Target, a RelE/ParE family toxin of a type II toxin-antitoxin system from Acidobacteriota: MRDHRVEPTDKALVDAGEAYFWINEQSEGIALRWYEGLLKAFRSLEKNPLRCPLAPESAFFEEEIRQLIYGKYRILFTVEGETVFVLRVRHGAQDYLKLEENDTTEE

Starting antibody Fv: VH: EVQLVESGGGLVQPGGSLRLSCAASGFTVSNYVLHWVRQAPGKGLEWVAYITPSKGATSYADSVKGRFTISADTSKNTAYLQMNSLRAEDTAVYYCARSPLLTARELLNDFDNAFDYWGQGTLVTVSS VL: DIQMTQSPSSLSASVGDRVTITCRASQSIDYDLAWYQQKPGKAPKLLIYSANRLQSGVPSRFSGSRSGTDFTLTISSLQPEDFATYYCQQLFDLPFTFGQGTKVEIK

Here is the predicted structure of the unmutated complex.
Amino acid sequence: MRDHRVEPTDKALVDAGEAYFWINEQSEGIALRWYEGLLKAFRSLEKNPLRCPLAPESAFFEEEIRQLIYGKYRILFTVEGETVFVLRVRHGAQDYLKLEENDTTEE
Amino acid sequence: EVQLVESGGGLVQPGGSLRLSCAASGFTVSNYVLHWVRQAPGKGLEWVAYITPSKGATSYADSVKGRFTISADTSKNTAYLQMNSLRAEDTAVYYCARSPLLTARELLNDFDNAFDYWGQGTLVTVSS
Amino acid sequence: DIQMTQSPSSLSASVGDRVTITCRASQSIDYDLAWYQQKPGKAPKLLIYSANRLQSGVPSRFSGSRSGTDFTLTISSLQPEDFATYYCQQLFDLPFTFGQGTKVEIK
């Protein structure tokens, strides 16, 4: 049962396109399959998007910024009412912010 | 006019404690991220800690973790740095600085982050 | 931790000279870099944010640029008030490390 509408922003789609073209320079078959999987990952946020943990960046934003890991990429999103806004698709993960000694209690 | 005013610096013996204050005016601390940055005499700048008061989020540099505690009192529009178990290498001018608390929409325009306003600093000297 | 290596450590220049200071990050930090000016006995002052954006009130002779992990602060025509120490700072990941500084002195 779908709980939310998922709306990728223009910036998220640009991010996805740039990643696609970079991967496509390596192999055309891999890039297309990667992109199809990314879109399925976006759609997975229609159900229980709050299952995804807060992104490290969330500490510096007014909103709760959540992340969904997709391969080597992080899908950054917010939930506003019944809508999930996909904000960015960023490569890499762990060096953006360190969280192992964060005093903030998660959730 | 945005202002940050540090206070509470002074001379303290090794192993002692000191509490710094950063009084903010011209903005509300709960709408920003506050940082402490220190500079040992004749040396460069070292980031120490941050607090996001509206979220209760904090983090510390490894050099001070477990000894220093950053906090804020939004009713007094003031951030604090409690410094315990002080060492000679903690001798520095301590600056309070702010950075923006961003909105999710600003992720769409790249991160416009920086420490845009700084206080004048308060000197902490740790010496026998 | 992300290391920020500034060069040179100091330089001597005359009024009117073009001055270039570089800062190299030990890993990719995207455009998350700021430049500060500090005069003796004073707090640092923000000059450049997001690698290449000029802070309000800062003279246009200051500019910043990025090439991969190499960042450059340029003063197109050095003025008497520009003799100071300059620092870069990465804001990509905690801890938000600074370069060691570059002192610009009168020749």

Numbering is sequential along each chain, and antibody residues are marked heavy or light. The structures and effects on binding described here were all computed, not measured.

The site centred on target A59 and F60 in a helix and the following loop, F61 to I65, and extended to L87 and R88 on a strand. At the start, heavy V33, Y50 and L101 and light F96 surrounded target F60. In CDR-H3, heavy L102 paired its backbone with those of target F60 and E62, while heavy A104, L107 and L108 covered target L87.

## Mutant 1

Heavy P53I with light D30E yielded a tighter predicted binder than the starting sequence. In CDR-L1, light D30 had made no lasting contact, whereas glutamate formed a salt bridge with target R88, probably thanks to its longer reach. Heavy position 53, in CDR-H2, had no stable target partner before or after, though an indirect contribution could not be excluded. This mutant became the parent sequence.

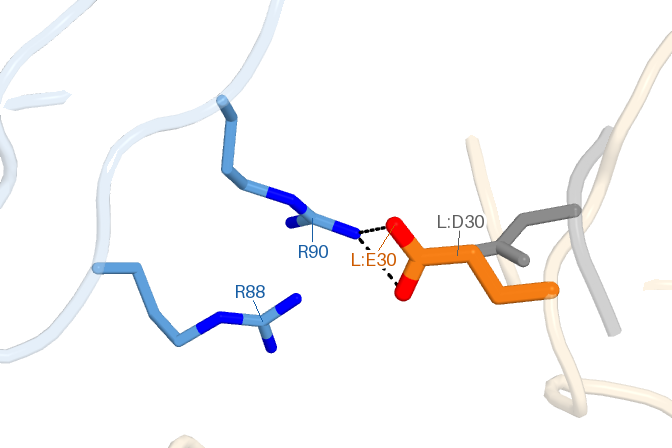
Light D30E is shown with target R88 and R90, with the old side chain in gray, the new one in orange and target residues in blue. In every panel, a dashed line is a polar contact in that particular model; only those that persist from model to model count as bonds in the text.

## Mutant 2

Modelled binding by the heavy P100L/L102V/L108Q mutant trailed far behind that of the parent sequence. Heavy P100 had grazed target F60, heavy L102 had lain against target F61, and heavy L108 had met target T9 and L87. The mutant could not be placed reliably on the target, so no new contacts explained the loss. All three CDR-H3 substitutions were dropped.

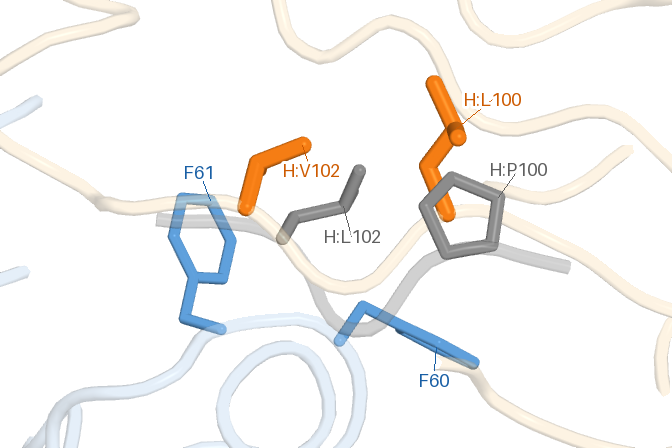
Heavy P100L/L102V is shown with target F60 and F61.

## Mutant 3

Put simply, heavy L101M/L108A was predicted to make the antibody stick more tightly. Methionine kept leucine's contacts with target F60, F61 and E62, and the smaller alanine still reached target T9 and L87. Heavy L107 also came to rest against target I65, suggesting that CDR-H3 had settled differently. Both substitutions were carried forward.

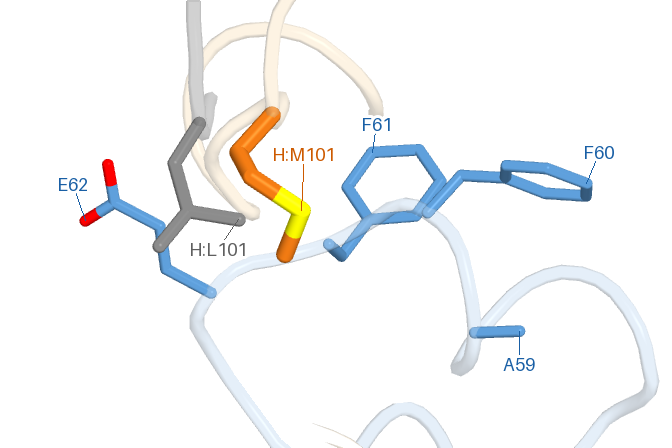
Heavy L101M is shown with target A59, F60, F61 and E62.

## Mutant 4

According to the prediction, the heavy V33I/A104D mutant bound far worse than the parent sequence. Heavy A104 had fitted against target E63 and L87. Aspartate kept the backbone hydrogen bond to target E63 but put a negative charge near that residue and target E80, a likely source of repulsion. Heavy I33, in CDR-H1, still touched target F60, but the antibody shifted and heavy M101 lost that ring. Neither substitution was kept.

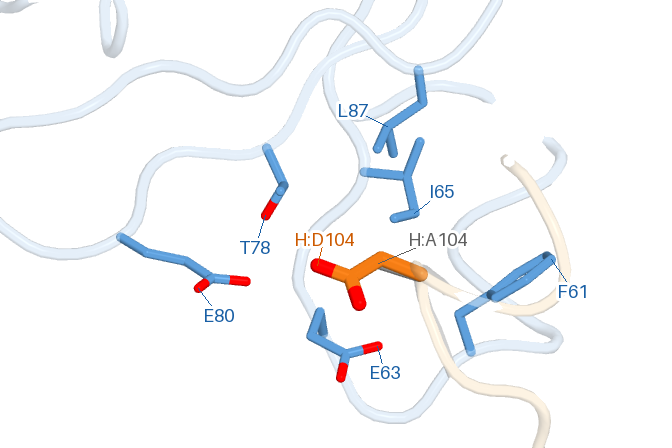
Heavy A104D is shown with target F61, E63, I65, T78, E80 and L87.

## Mutant 5

With heavy L102I and light E30D, the antibody was expected to bind less avidly. Isoleucine preserved leucine's contacts, and light D30 formed salt bridges with target K11 and R88. However, heavy K55 lost a hydrogen bond to the backbone of target E62, and heavy L107 lost both its contact with target I65 and its backbone hydrogen bond to target R88. These losses may have outweighed the added charge pairing. The parent sequence stayed.

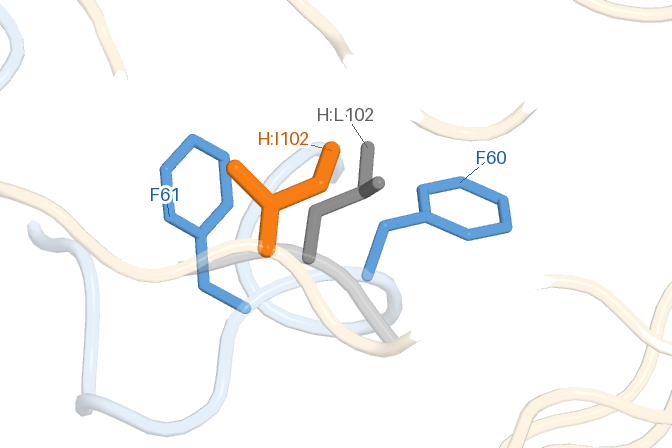
Heavy L102I is shown with target F60 and F61.

## Mutant 6

Heavy Y50H/L102K yielded a looser binder in the model. In CDR-H2, tyrosine had spanned target A59 and F60, but the smaller histidine reached only F60. Lysine maintained the backbone pairing and lay against target F61, where a charged side chain was probably less suitable than leucine. Heavy L107 and A108 also lost touch with target I65 and L87, respectively. The mutant was set aside.

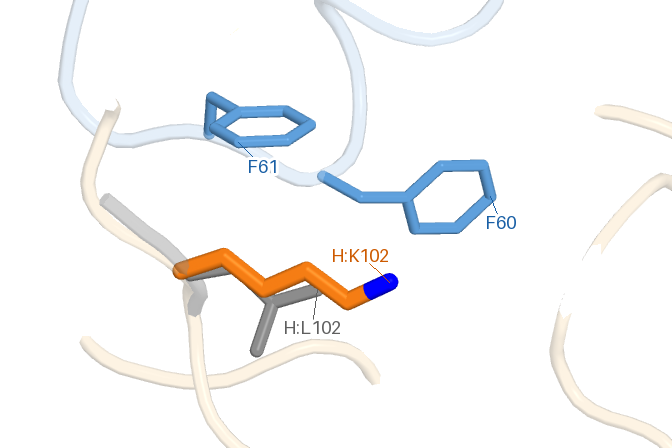
Heavy L102K is shown with target F60 and F61.

## Mutant 7

With heavy M101L and light D93H, computed binding surpassed that of the parent sequence. The restored leucine touched target F60, F61 and E62, as methionine had. In CDR-L3, light D93 had lacked a stable partner, and histidine only brushed target A93. The antibody shifted on the target, but the contacts did not explain the gain. Both substitutions entered the parent sequence.

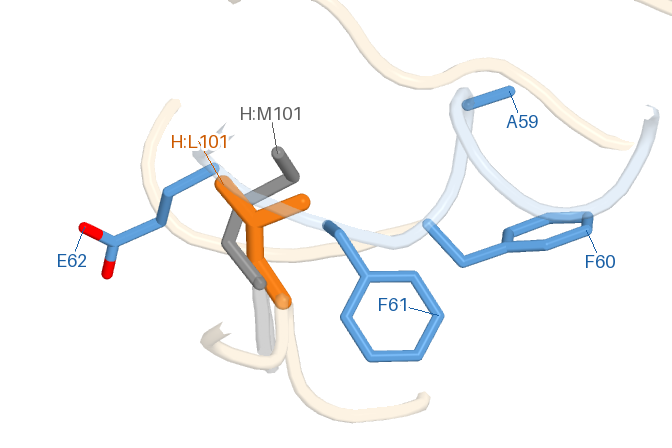
Heavy M101L is shown with target A59, F60, F61 and E62.

## Mutant 8

Heavy A108L with light F92Y was predicted to make the antibody stick less tightly. Leucine met target T9 and L87 just as alanine had. In CDR-L3, tyrosine kept the ring against target R90 and added a hydrogen bond to the backbone of target H91, while heavy F111 gained contact with target F61. The added contacts left the decline unexplained, and both substitutions were discarded.

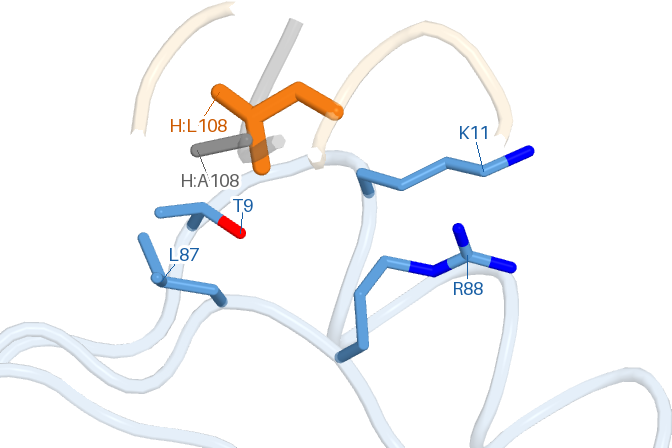
Heavy A108L is shown with target T9, K11, L87 and R88.

## Mutant 9

In the prediction, the mutant carrying heavy L101V and light E30G bound far worse than the parent sequence. The shorter valine retained target F61 and E62 but no longer reached F60. Glycine removed the salt bridges that light E30 had made with target R88 and R90. Either the lost hydrophobic contact or the lost charge pairing could have been responsible, and the parent sequence was retained.

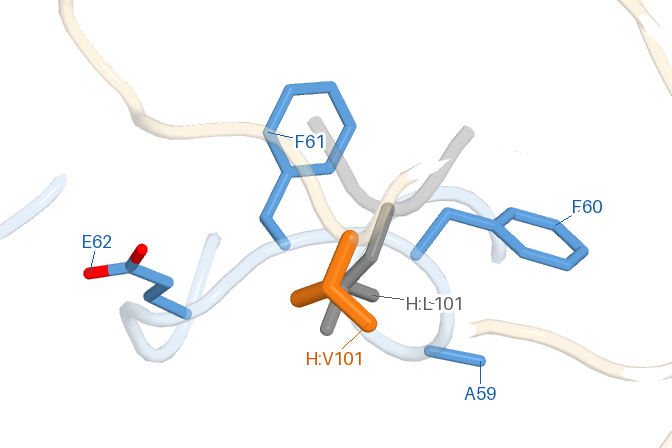
Heavy L101V is shown with target A59, F60, F61 and E62.

## Mutant 10

With heavy P100R/F111I and light H93D, the antibody was expected to bind more avidly. Arginine only skimmed target F60, like the proline before it. Heavy position 111 remained without a lasting contact, and light D93 gave up histidine's faint touch on target A93. The benefit may have been indirect, since heavy D110 gained salt bridges with target K11 and R88. All three substitutions were kept.

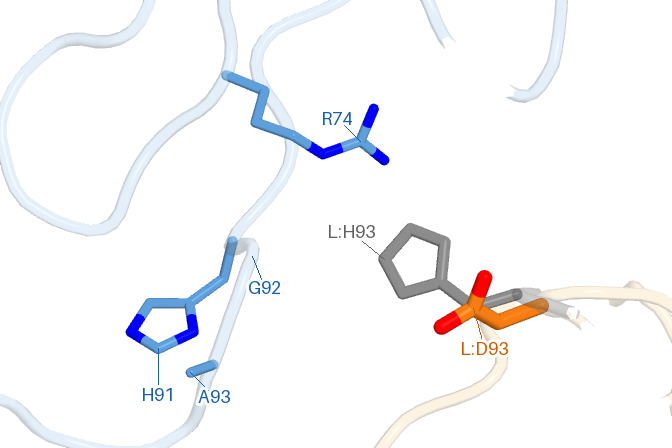
Light H93D is shown with target R74, H91, G92 and A93.

## Mutant 11

Heavy T52M/L102R yielded a much looser predicted binder. In CDR-H2, methionine traded threonine's hydrogen bond to the backbone of target A59 for contact with target F60 and F61. Arginine stayed paired with the backbone of target E62 but no longer with that of F60. Heavy V33 also left target F60, and heavy Y50 and K55 stopped resting against target A59, suggesting a disturbed core despite new hydrogen bonds nearby. Neither substitution was adopted.

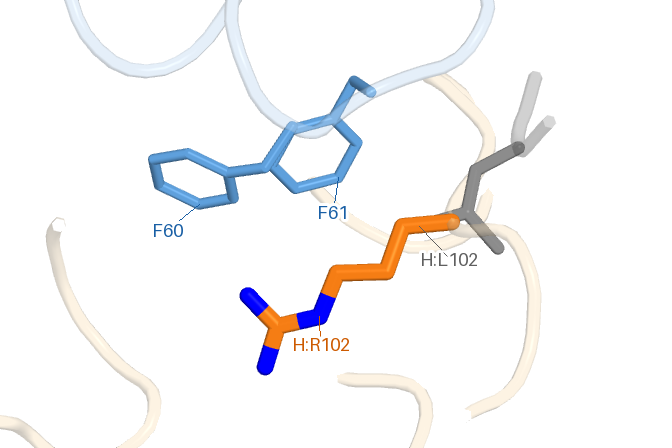
Heavy L102R is shown with target F60 and F61.

## Mutant 12

Modelled binding by the heavy L101F/L102F mutant fell short of that of the parent sequence. Heavy F102 preserved leucine's contacts, but heavy F101 held only target F60 and lost F61. Hydrogen bonds from heavy T52 to target A59 and from heavy K55 to target E62 disappeared, as did the salt bridge from heavy D110 to target K11. The adjacent rings may have been too bulky, and the mutant was dropped.

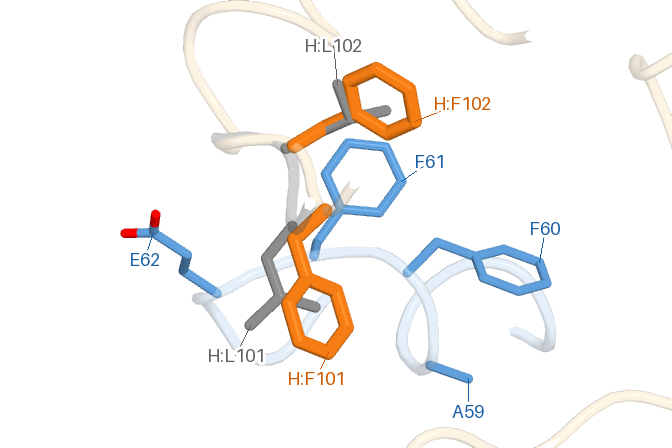
Heavy L101F/L102F is shown with target A59, F60, F61 and E62.

## Mutant 13

Heavy D112S with light D32A was predicted to make the antibody stick more tightly. Heavy position 112, in CDR-H3, had no persistent target contact in either form, and the alanine in CDR-L1 removed a salt bridge with target R90. The contacts thus offered no reason for the gain, although that bridge was evidently dispensable. Both substitutions were carried forward.

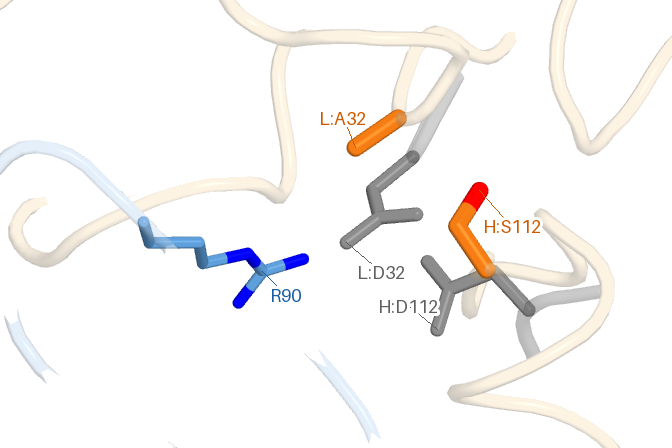
Light D32A and heavy D112S are shown with target R90.

## Mutant 14

According to the prediction, the mutant with heavy V33W and light F96V bound far worse than the parent sequence. Both original residues had flanked target F60. Tryptophan still touched it, but light V96 did not, and a new contact from light L94 apparently failed to compensate. Heavy Y50 and T52 lost their hold on target A59, perhaps crowded by the tryptophan. The parent sequence stood.

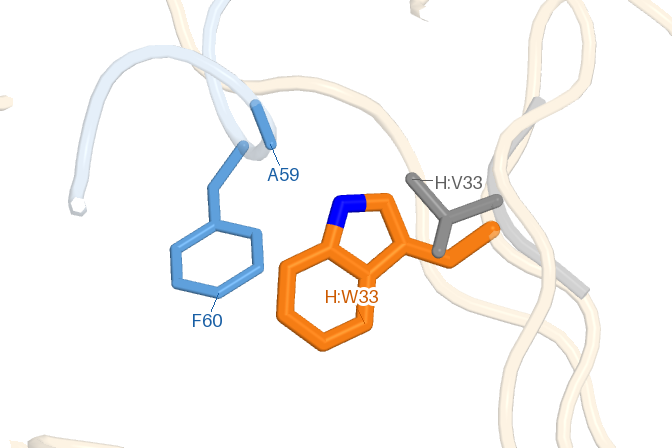
Heavy V33W is shown with target A59 and F60.

## Final design

Mutant 13 was the best overall, with predicted binding far better than at the start and a confidently modelled interface. It carried heavy P53I/P100R/L108A/F111I/D112S and light D30E/D32A.

Final sequence: VH: EVQLVESGGGLVQPGGSLRLSCAASGFTVSNYVLHWVRQAPGKGLEWVAYITISKGATSYADSVKGRFTISADTSKNTAYLQMNSLRAEDTAVYYCARSRLLTARELANDISNAFDYWGQGTLVTVSS VL: DIQMTQSPSSLSASVGDRVTITCRASQSIEYALAWYQQKPGKAPKLLIYSANRLQSGVPSRFSGSRSGTDFTLTISSLQPEDFATYYCQQLFDLPFTFGQGTKVEIK

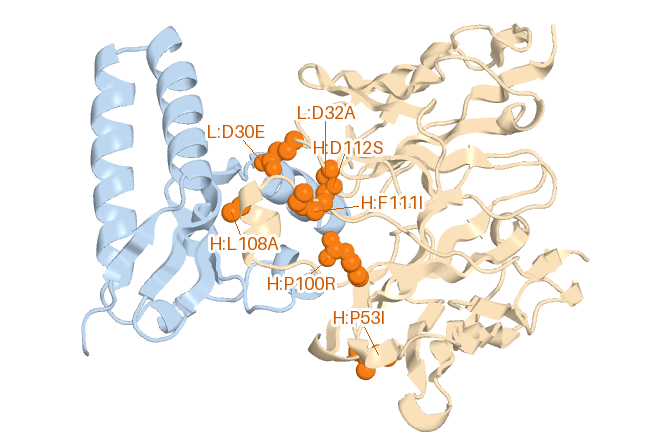
The whole final complex is shown with the target in pale blue, the antibody in pale orange and side chains that differ from the start as orange spheres.

## What the predictions favored

Substitutions always came in groups, so preferences at single positions remained inferences. The predictions favored a hydrophobic enclosure for target F60 and F61, built from aliphatic heavy V33, L101, L102 and L107 and aromatic heavy Y50 and light F96. Polar heavy T52 and K55, together with the backbone of heavy L102, secured it through hydrogen bonds to the target's backbone.

At the edges, they favored acidic residues at light 30 and heavy 110, facing the basic patch of target K11, R88 and R90, with glutamate preferred at light 30. Phenylalanine suited light 92, and alanine suited heavy 104 and 108.

The changes to avoid were an acid at heavy 104 near target E63 and E80, smaller side chains at heavy 50, heavy 101 or light 96, larger ones at heavy 33, and loss of the hydroxyl at heavy 52. Methionine was tolerated at heavy 101, but every mutant that replaced heavy L102 was predicted to bind less well.